# A nanobody against an ABM domain-containing protein

Target, an ABM domain-containing protein from Catenulispora: MSILSHARFTASEGQTESFERIIAELAARAIAEPGTLMYRFFRGTPGTYAVIEQYADAEAAQAHQAANADLLAQIDGCTKEVSITLHGPVGPEIREWAQQAPNVTLFEEPI

Starting nanobody, numbered sequentially along its chain: QVQLQESGGGLVQAGGSLRLSCAASERTSKILAMGWFRQAPGREREFLAQILLKDGKPYYAESVKDRTTISRDNAKNTVYLEMNNLNADDTGIYFCAANTIIPYSSANTWQYWGQGTQVTVSS

Predicted complex (target, then binder):
Amino acid sequence: MSILSHARFTASEGQTESFERIIAELAARAIAEPGTLMYRFFRGTPGTYAVIEQYADAEAAQAHQAANADLLAQIDGCTKEVSITLHGPVGPEIREWAQQAPNVTLFEEPI
Amino acid sequence: QVQLQESGGGLVQAGGSLRLSCAASERTSKILAMGWFRQAPGREREFLAQILLKDGKPYYAESVKDRTTISRDNAKNTVYLEMNNLNADDTGIYFCAANTIIPYSSANTWQYWGQGTQVTVSS
């Protein structure tokens, strides 16, 4: 069963050009990852962004994070705020993180 | 439960350096990443650096990477932050953080936090 993630970003003031450059590289890498089924960024109101992510399973989601830790750290340097909503069977490590991280919401059980 | 204790804060002269440490006194072996943030007065918490504990690979905020080093001492369950060429804008509370997964790096995606240590840069 796949995992769906929706992350929303507010770029730091004056950092939208840097933010967009980094996410373009991240999206290009993500489409080459075997367990990453969808990875699409969208622009919202000025300075805001969303990404819609789909992973084959929890292992694939963590592999994406490990493979792109460098770009994710660079994104944080350009980001004032992020919130994340996760859907599906994320496994115990991601569940523990989601339960304790303040801006992460988790929905594991389908209807 | 992970407990984090920062030390090494205090008063520093402009142009000087800081070296902070963060000891993880907790029992869990599940921590995969540790990092440093700071909060200047009236500002939001800012990511500075993180280190992946599995391989020791560091990642830095672009704004500070040319003067900042994060490192680890596995034997002591401790990570360090060194920052050189300090100025008044570096004044603030410096926080250590830890995660049981490789994080998205934003402050609000980190699980465990220390209480913070004050760094004040004087002219």

Every structure and every verdict on binding here comes from prediction, and none has been measured.

## CDR1 and CDR3

Problem: With the starting nanobody as the reference, what does K30→R in CDR1 do?

Solution: The calculation disfavors it, and the reference stands. K30 forms a salt bridge with the target's E96, whereas the arginine design cannot be docked with confidence. Keeping the positive charge is apparently not enough.

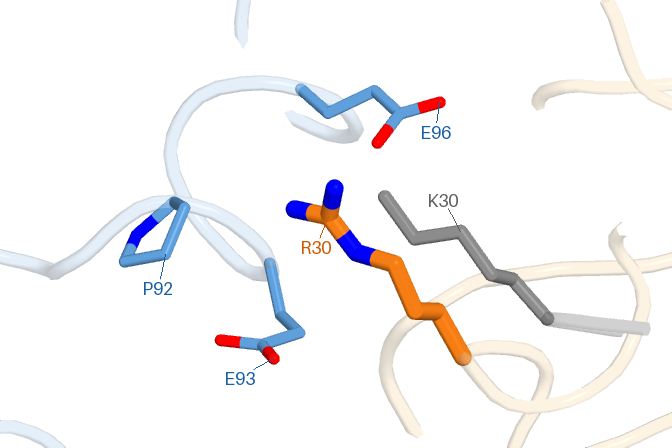
K30→R near the target's P92, E93 and E96, with the old side chain gray, the new one orange and target residues blue. These views use one predicted model apiece and draw its polar contacts as dashes; the text follows the consensus of the predictions, so the two can differ.

Problem: How does the CDR3 swap N108→L fare?

Solution: The calculation is about indifferent, so the reference is unchanged. N108 touches the target's V82 and N103 and hydrogen-bonds to both backbones. Leucine gives up those bonds and rests against the target's E81 and N103, which may roughly compensate.

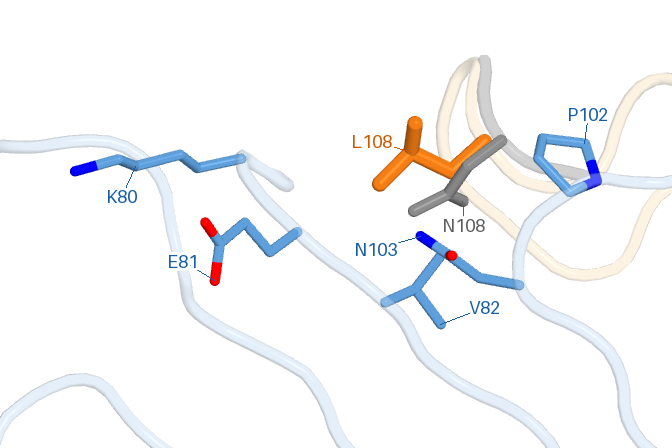
N108→L with the target's E81, V82 and N103.

Problem: What happens with I101→F, earlier in CDR3?

Solution: This design is favored and becomes the reference. Isoleucine lies against the target's E93, I94 and W97. Phenylalanine keeps I94 and W97 and exchanges E93 for Q62 and Q65, so the larger ring seems better at spanning these two helical stretches. The binder's Y104 also leaves the target's I84, meets F9 and V51, and hydrogen-bonds to Y39, which may contribute.

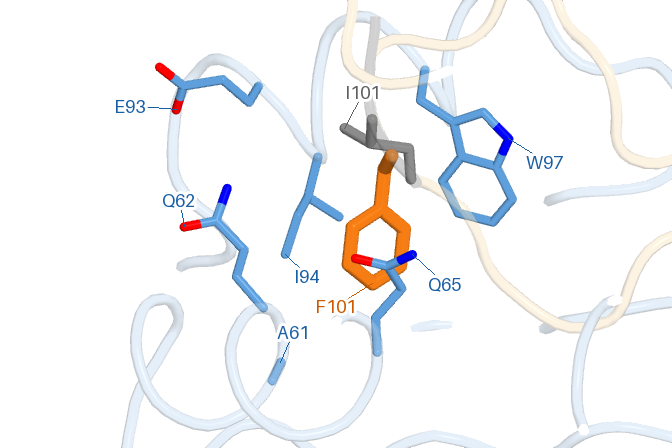
I101→F among the target's Q62, Q65, E93, I94 and W97.

Problem: What about a positive charge in CDR3, through N108→K?

Solution: The swap is disfavored and is dropped. Lysine keeps the backbone bond with the target's N103 and makes a salt bridge with E81, but loses the bond to V82. Meanwhile the binder's Y104 loses its bond to the target's Y39 and its packing on V51 and E53, returning to I84. The salt bridge may not repay that disturbance.

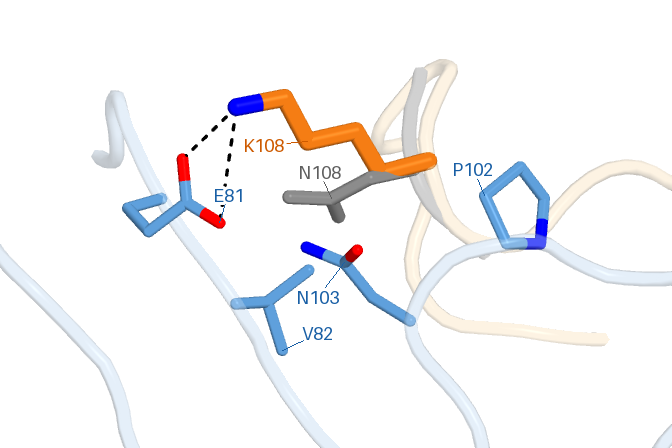
N108→K beside the target's E81, V82 and N103.

Problem: What follows when CDR3 loses its proline, P103→S?

Solution: The calculation favors serine, giving a new reference. Proline touches the target's I84 and W97, serine only W97, and the binder's A107 loses a backbone bond to the target's D76. These losses do not explain the gain. Perhaps the loop settles better without proline's constraint on its backbone.

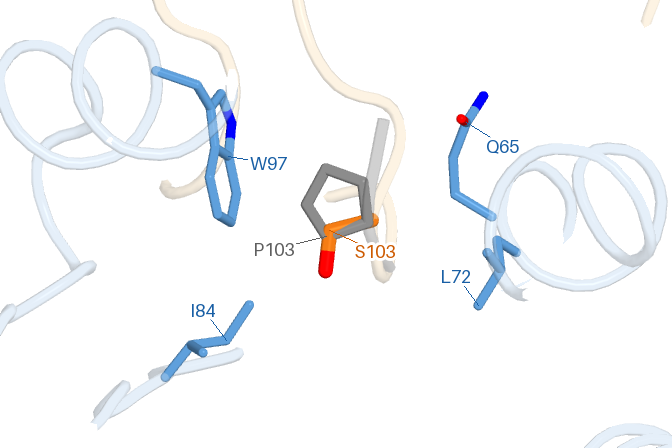
P103→S with the target's Q65, L72, I84 and W97.

## The later part of CDR3, and CDR1 again

Problem: How does Q111→V, near the end of CDR3, compare?

Solution: It is strongly disfavored, and the reference holds. Glutamine lies along the target's W97 and Q100 and hydrogen-bonds to the backbone of E96. Valine, short and nonpolar, touches only Q100 and A101. The binder's N99 gains a bond to the target's W97, but its Y112 lets go of E96 and Q100. This helix appears to need glutamine's reach and polar tip.

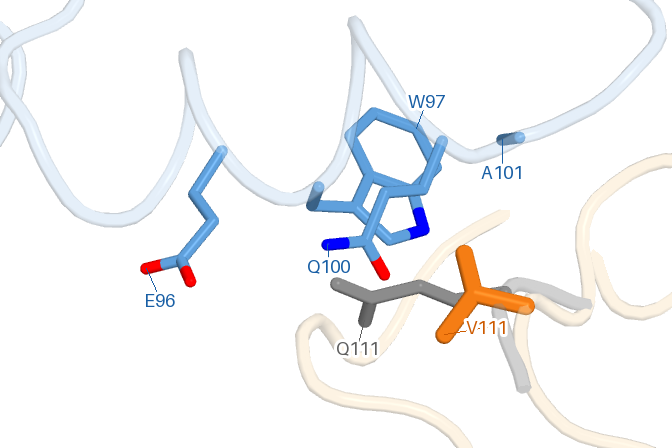
Q111→V beside the target's E96, W97, Q100 and A101.

Problem: What does arginine do at binder position 108, N108→R?

Solution: The calculation disfavors it heavily, so N108 stays. Asparagine sits against the target's N103, backbone bonded to backbone, while arginine yields no reliable complex. As with lysine, a long, charged side chain seems a poor match here.

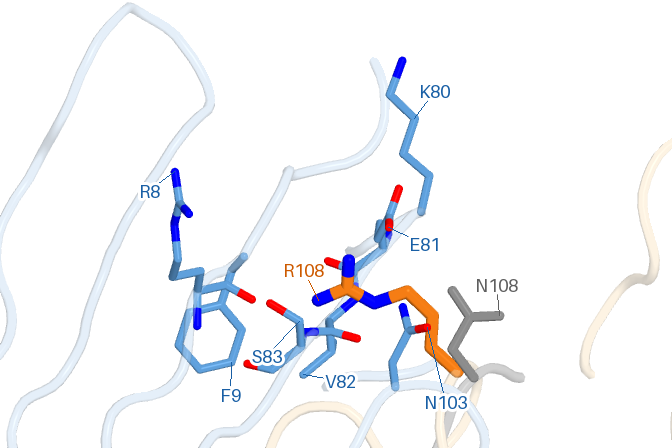
N108→R, laid onto the earlier design's pose, near the target's E81, V82 and N103.

Problem: What comes of Y104→I, in the middle of CDR3?

Solution: This design is disfavored by a wide margin and set aside. Tyrosine nestles among the target's strand residues A7, F9, V51 and E53 and helix residues L72 and I75, hydrogen-bonding to Y39 and E53. With isoleucine, the binder's placement is uncertain. The shorter side chain has no hydroxyl and presumably cannot satisfy a pocket that is partly greasy and partly polar.

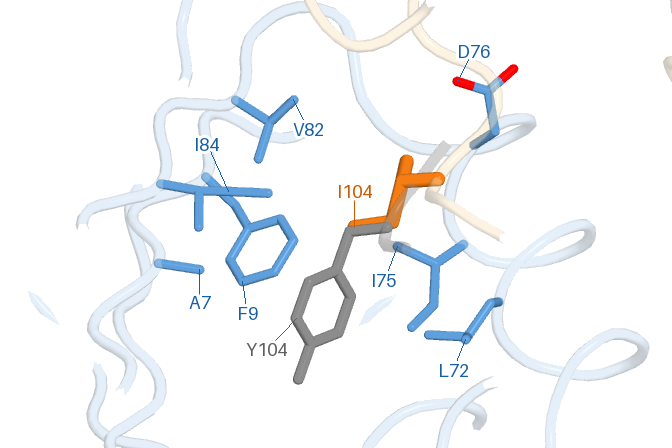
Y104→I among the target's A7, F9, L72 and I75.

Problem: Back in CDR1, how does K30→L fare?

Solution: Leucine is strongly disfavored, and K30 remains. Lysine's salt bridge with the target's E96 is impossible for leucine, and no dependable pose emerges. Since arginine also falls short, lysine's shape or flexibility may matter along with its charge.

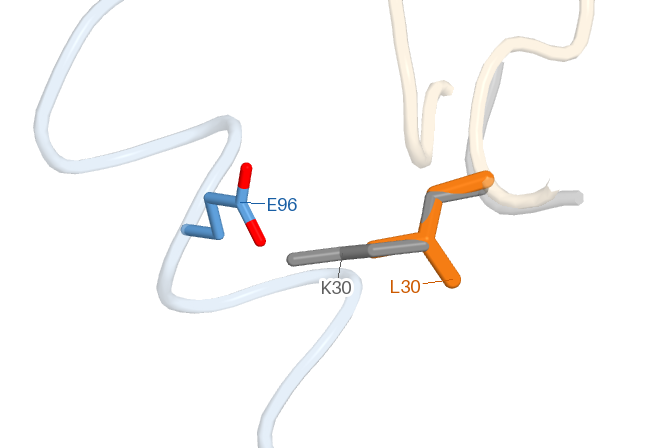
K30→L, laid onto the earlier design's pose, with the target's E96.

Problem: And a negative charge in CDR3, N108→E?

Solution: The calculation strongly disfavors it, leaving the reference in place. Glutamate still touches the target's N103 but loses the backbone bond. The binder's T109 comes off the target's V82, although binder residues N99 and I102 gain bonds to the target's W97 and Q65, respectively. Repulsion from the target's E81 is possible, but positive residues lose too, so the broader inference is that this position prefers to be uncharged.

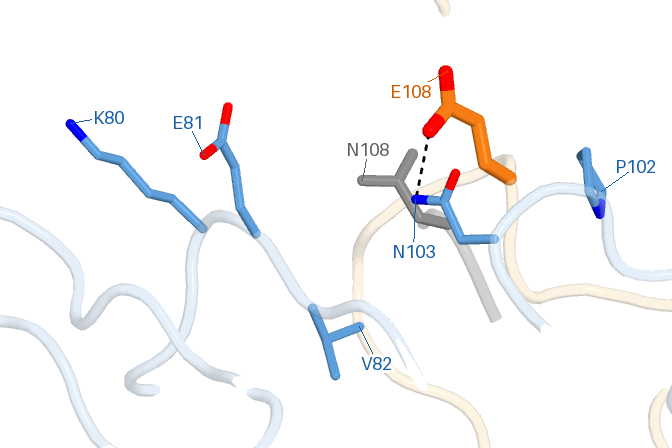
N108→E beside the target's E81, V82 and N103.

## CDR3 around the target's V82

Problem: What is the effect of T109→I in CDR3?

Solution: It is sharply disfavored and goes no further. Threonine leans on the target's V82 while its backbone hydrogen-bonds to W97. The isoleucine design has no trustworthy pose. Both residues branch near the backbone, so added bulk or the missing hydroxyl may be responsible.

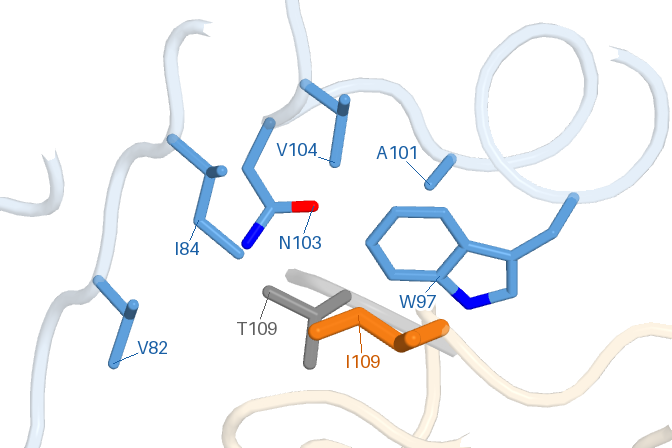
T109→I with the target's V82, I84, W97 and N103.

Problem: In the same loop, how does S106→L do?

Solution: By a large margin, the calculation disfavors it, and the reference is kept. Serine rests against the target's V82, whereas leucine leaves the complex poorly defined. A bulky hydrocarbon may be unwelcome so near the target's acidic D76 and E81.

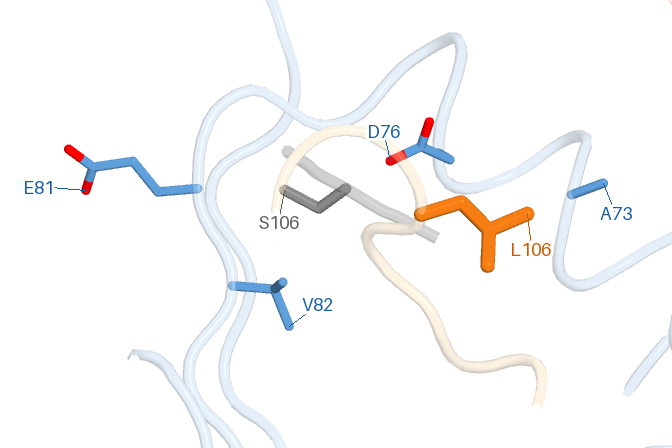
S106→L near the target's A73, D76, E81 and V82.

Problem: What about S106→N at that same position?

Solution: Asparagine is strongly favored, and this design takes over as the reference. It keeps serine's contact with the target's V82, adds E81, and hydrogen-bonds to both the side chain and backbone of T79, while its own backbone bonds to D76. Elsewhere, the binder's S29 bonds to the target's E96, and its Y104 reaches the target's F41. Asparagine and leucine are similar in size, so the polar amide probably makes the difference.

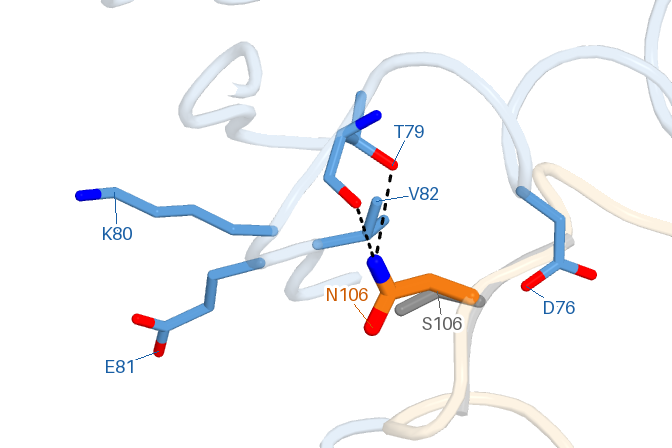
S106→N with the target's D76, T79, E81 and V82.

## Across the three binding loops

Problem: Turning to CDR2, what does Y59→I do?

Solution: The swap is disfavored and is not kept. Tyrosine lies along the target's helix at D70, A73 and Q74, while isoleucine touches A69 and D70. The binder's I102 also loses the target's L72, though its K30 gains a salt bridge with the target's E93. A flat ring seems to cover this helix better than a short, branched chain.

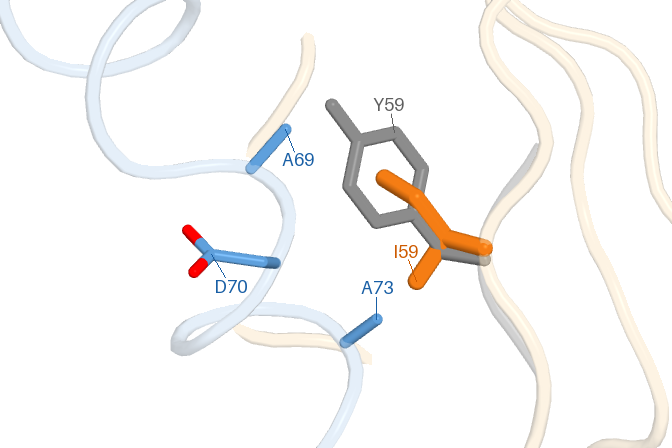
Y59→I, with the old binder laid onto the new pose, beside the target's A69, D70 and A73.

Problem: What happens when CDR3 loses a hydroxyl group, Y104→F?

Solution: The calculation strongly disfavors this small change, so tyrosine stays. Phenylalanine cannot make tyrosine's hydrogen bonds to the target's Y39 and E53, and it leaves the pocket for A61 and L86. The binder's I102 gains a backbone bond to the target's Q65, but binder residues S29, Q50 and I102 lose the target's E96, A73 and A69, respectively. The hydroxyl appears to hold the ring in place.

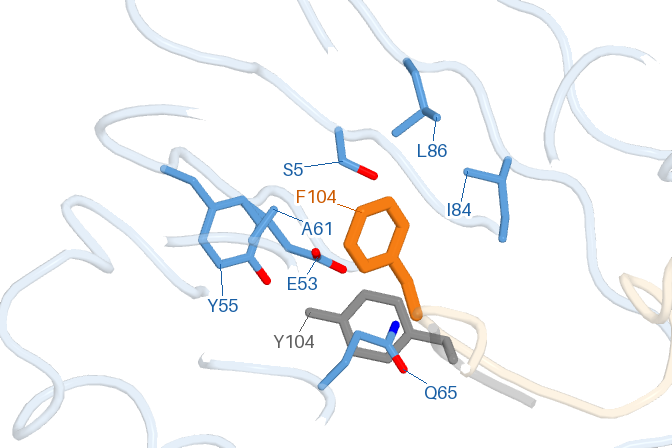
Y104→F, with the old binder laid onto the new pose, near the target's E53, A61 and L86.

Problem: How does Y59→K in CDR2 compare?

Solution: It is heavily disfavored, and the reference is unchanged. Tyrosine covers the target's D70, A73 and Q74, but lysine finds no lasting partner, and the binder shifts. Its S29 moves from the target's E96 to E93, its L32 meets the target's Q65 and A66, and its F47 and Q50 lose their holds on the target's D76 and A73. As with isoleucine, the missing ring is a likely cause.

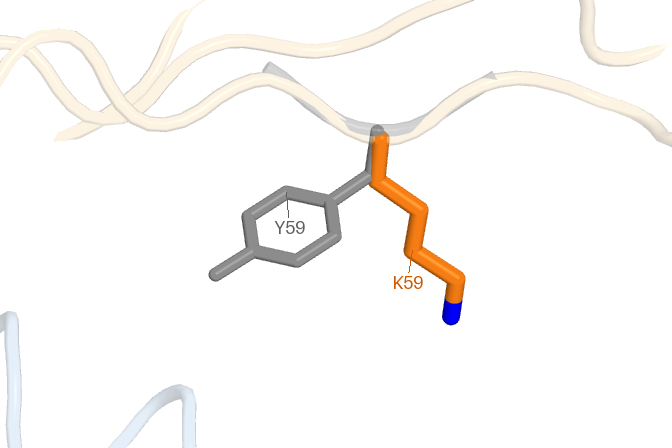
Y59→K, with the old binder laid onto the new pose and no target residue close enough to draw.

Problem: What does Y104→R do in CDR3?

Solution: This swap is strongly disfavored and discarded. Arginine could in principle pair with the target's E53, one of tyrosine's partners, yet no convincing complex forms. A charged group probably sits badly among the target's F9, F41, V51 and L72. Of the residues tried, only tyrosine combines an aromatic ring with a polar tip.

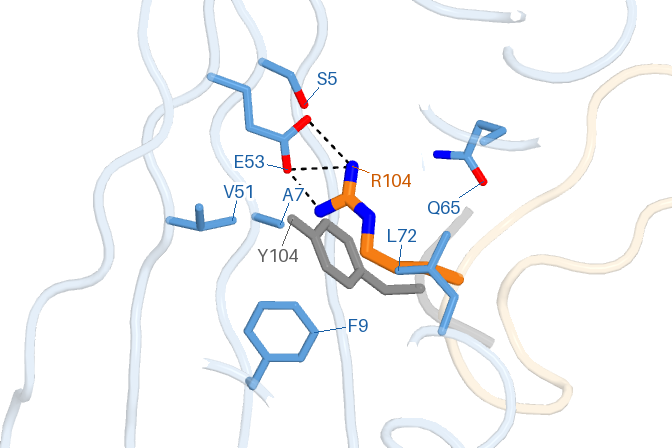
Y104→R among the target's A7, F9, V51, E53 and L72.

Problem: In CDR1, what is the result of S29→L?

Solution: The calculation disfavors it greatly, and S29 is retained. Serine hydrogen-bonds to the target's E96, which leucine merely touches. New contacts appear, from the binder's Y59, N99 and T100 to the target's A69, W97 and E93, respectively. However, the binder's Q50 loses its bonds to the target's A73 and D76, and its Y59 leaves the target's Q74. Replacing a small polar residue seems to unsettle even distant parts of the interface.

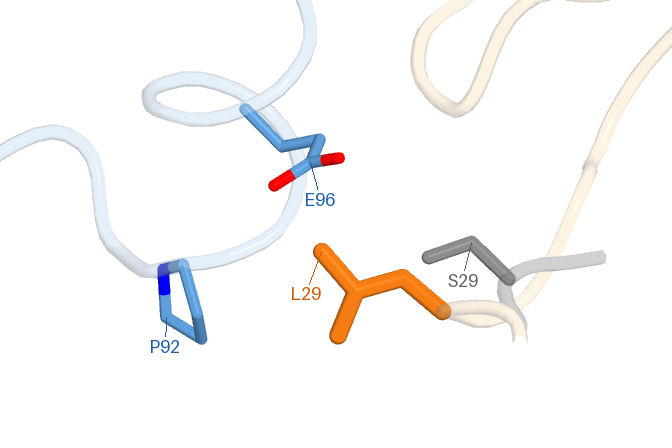
S29→L beside the target's P92 and E96.

## The whole interface

The best design carries I101→F, P103→S and S106→N, all in CDR3. The calculation strongly favors it over the starting nanobody and predicts its interface with confidence.

Its sequence: QVQLQESGGGLVQAGGSLRLSCAASERTSKILAMGWFRQAPGREREFLAQILLKDGKPYYAESVKDRTTISRDNAKNTVYLEMNNLNADDTGIYFCAANTFISYSNANTWQYWGQGTQVTVSS

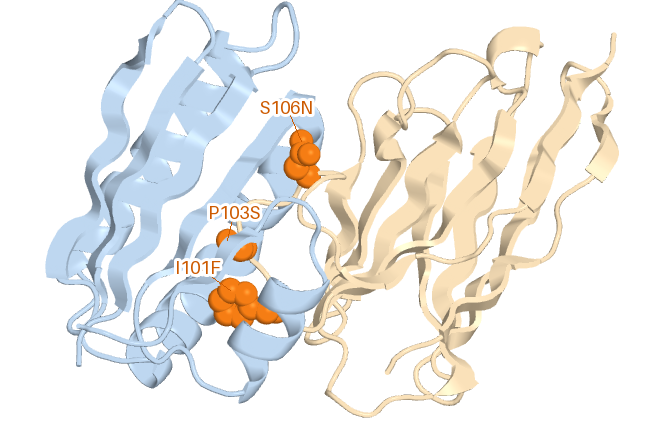
The final complex, with the target pale blue, the binder pale orange and the side chains that differ from the start as orange spheres.

The predictions favor a binder anchored by CDR3. Its Y104 supplies a ring for the target's hydrophobic pocket and a hydroxyl for the target's Y39 and E53. Around that anchor, they favor phenylalanine at binder position 101, spanning the target's Q62, Q65, I94 and W97, and serine over proline at binder position 103. Binder position 106 does best with an amide that bonds to the target's T79. Further along the loop, an uncharged residue at 108, threonine at 109 and glutamine at 111 are preferred.

Outside CDR3, the predictions favor the binder's Y59 lying along the target's D70, A73 and Q74, and its small, polar S29 bonding to the target's E96. Lysine is the preferred residue tried at binder position 30, although its salt bridge is not among the final contacts.

The swaps they disfavor are those that remove either of these tyrosines, put a charge at binder position 108, or replace the polar residues at 29, 30, 106, 109 or 111 with aliphatic ones. Above all, the modelled target prefers aromatic rings on its pocket and helices, supported by well-placed hydrogen bonds.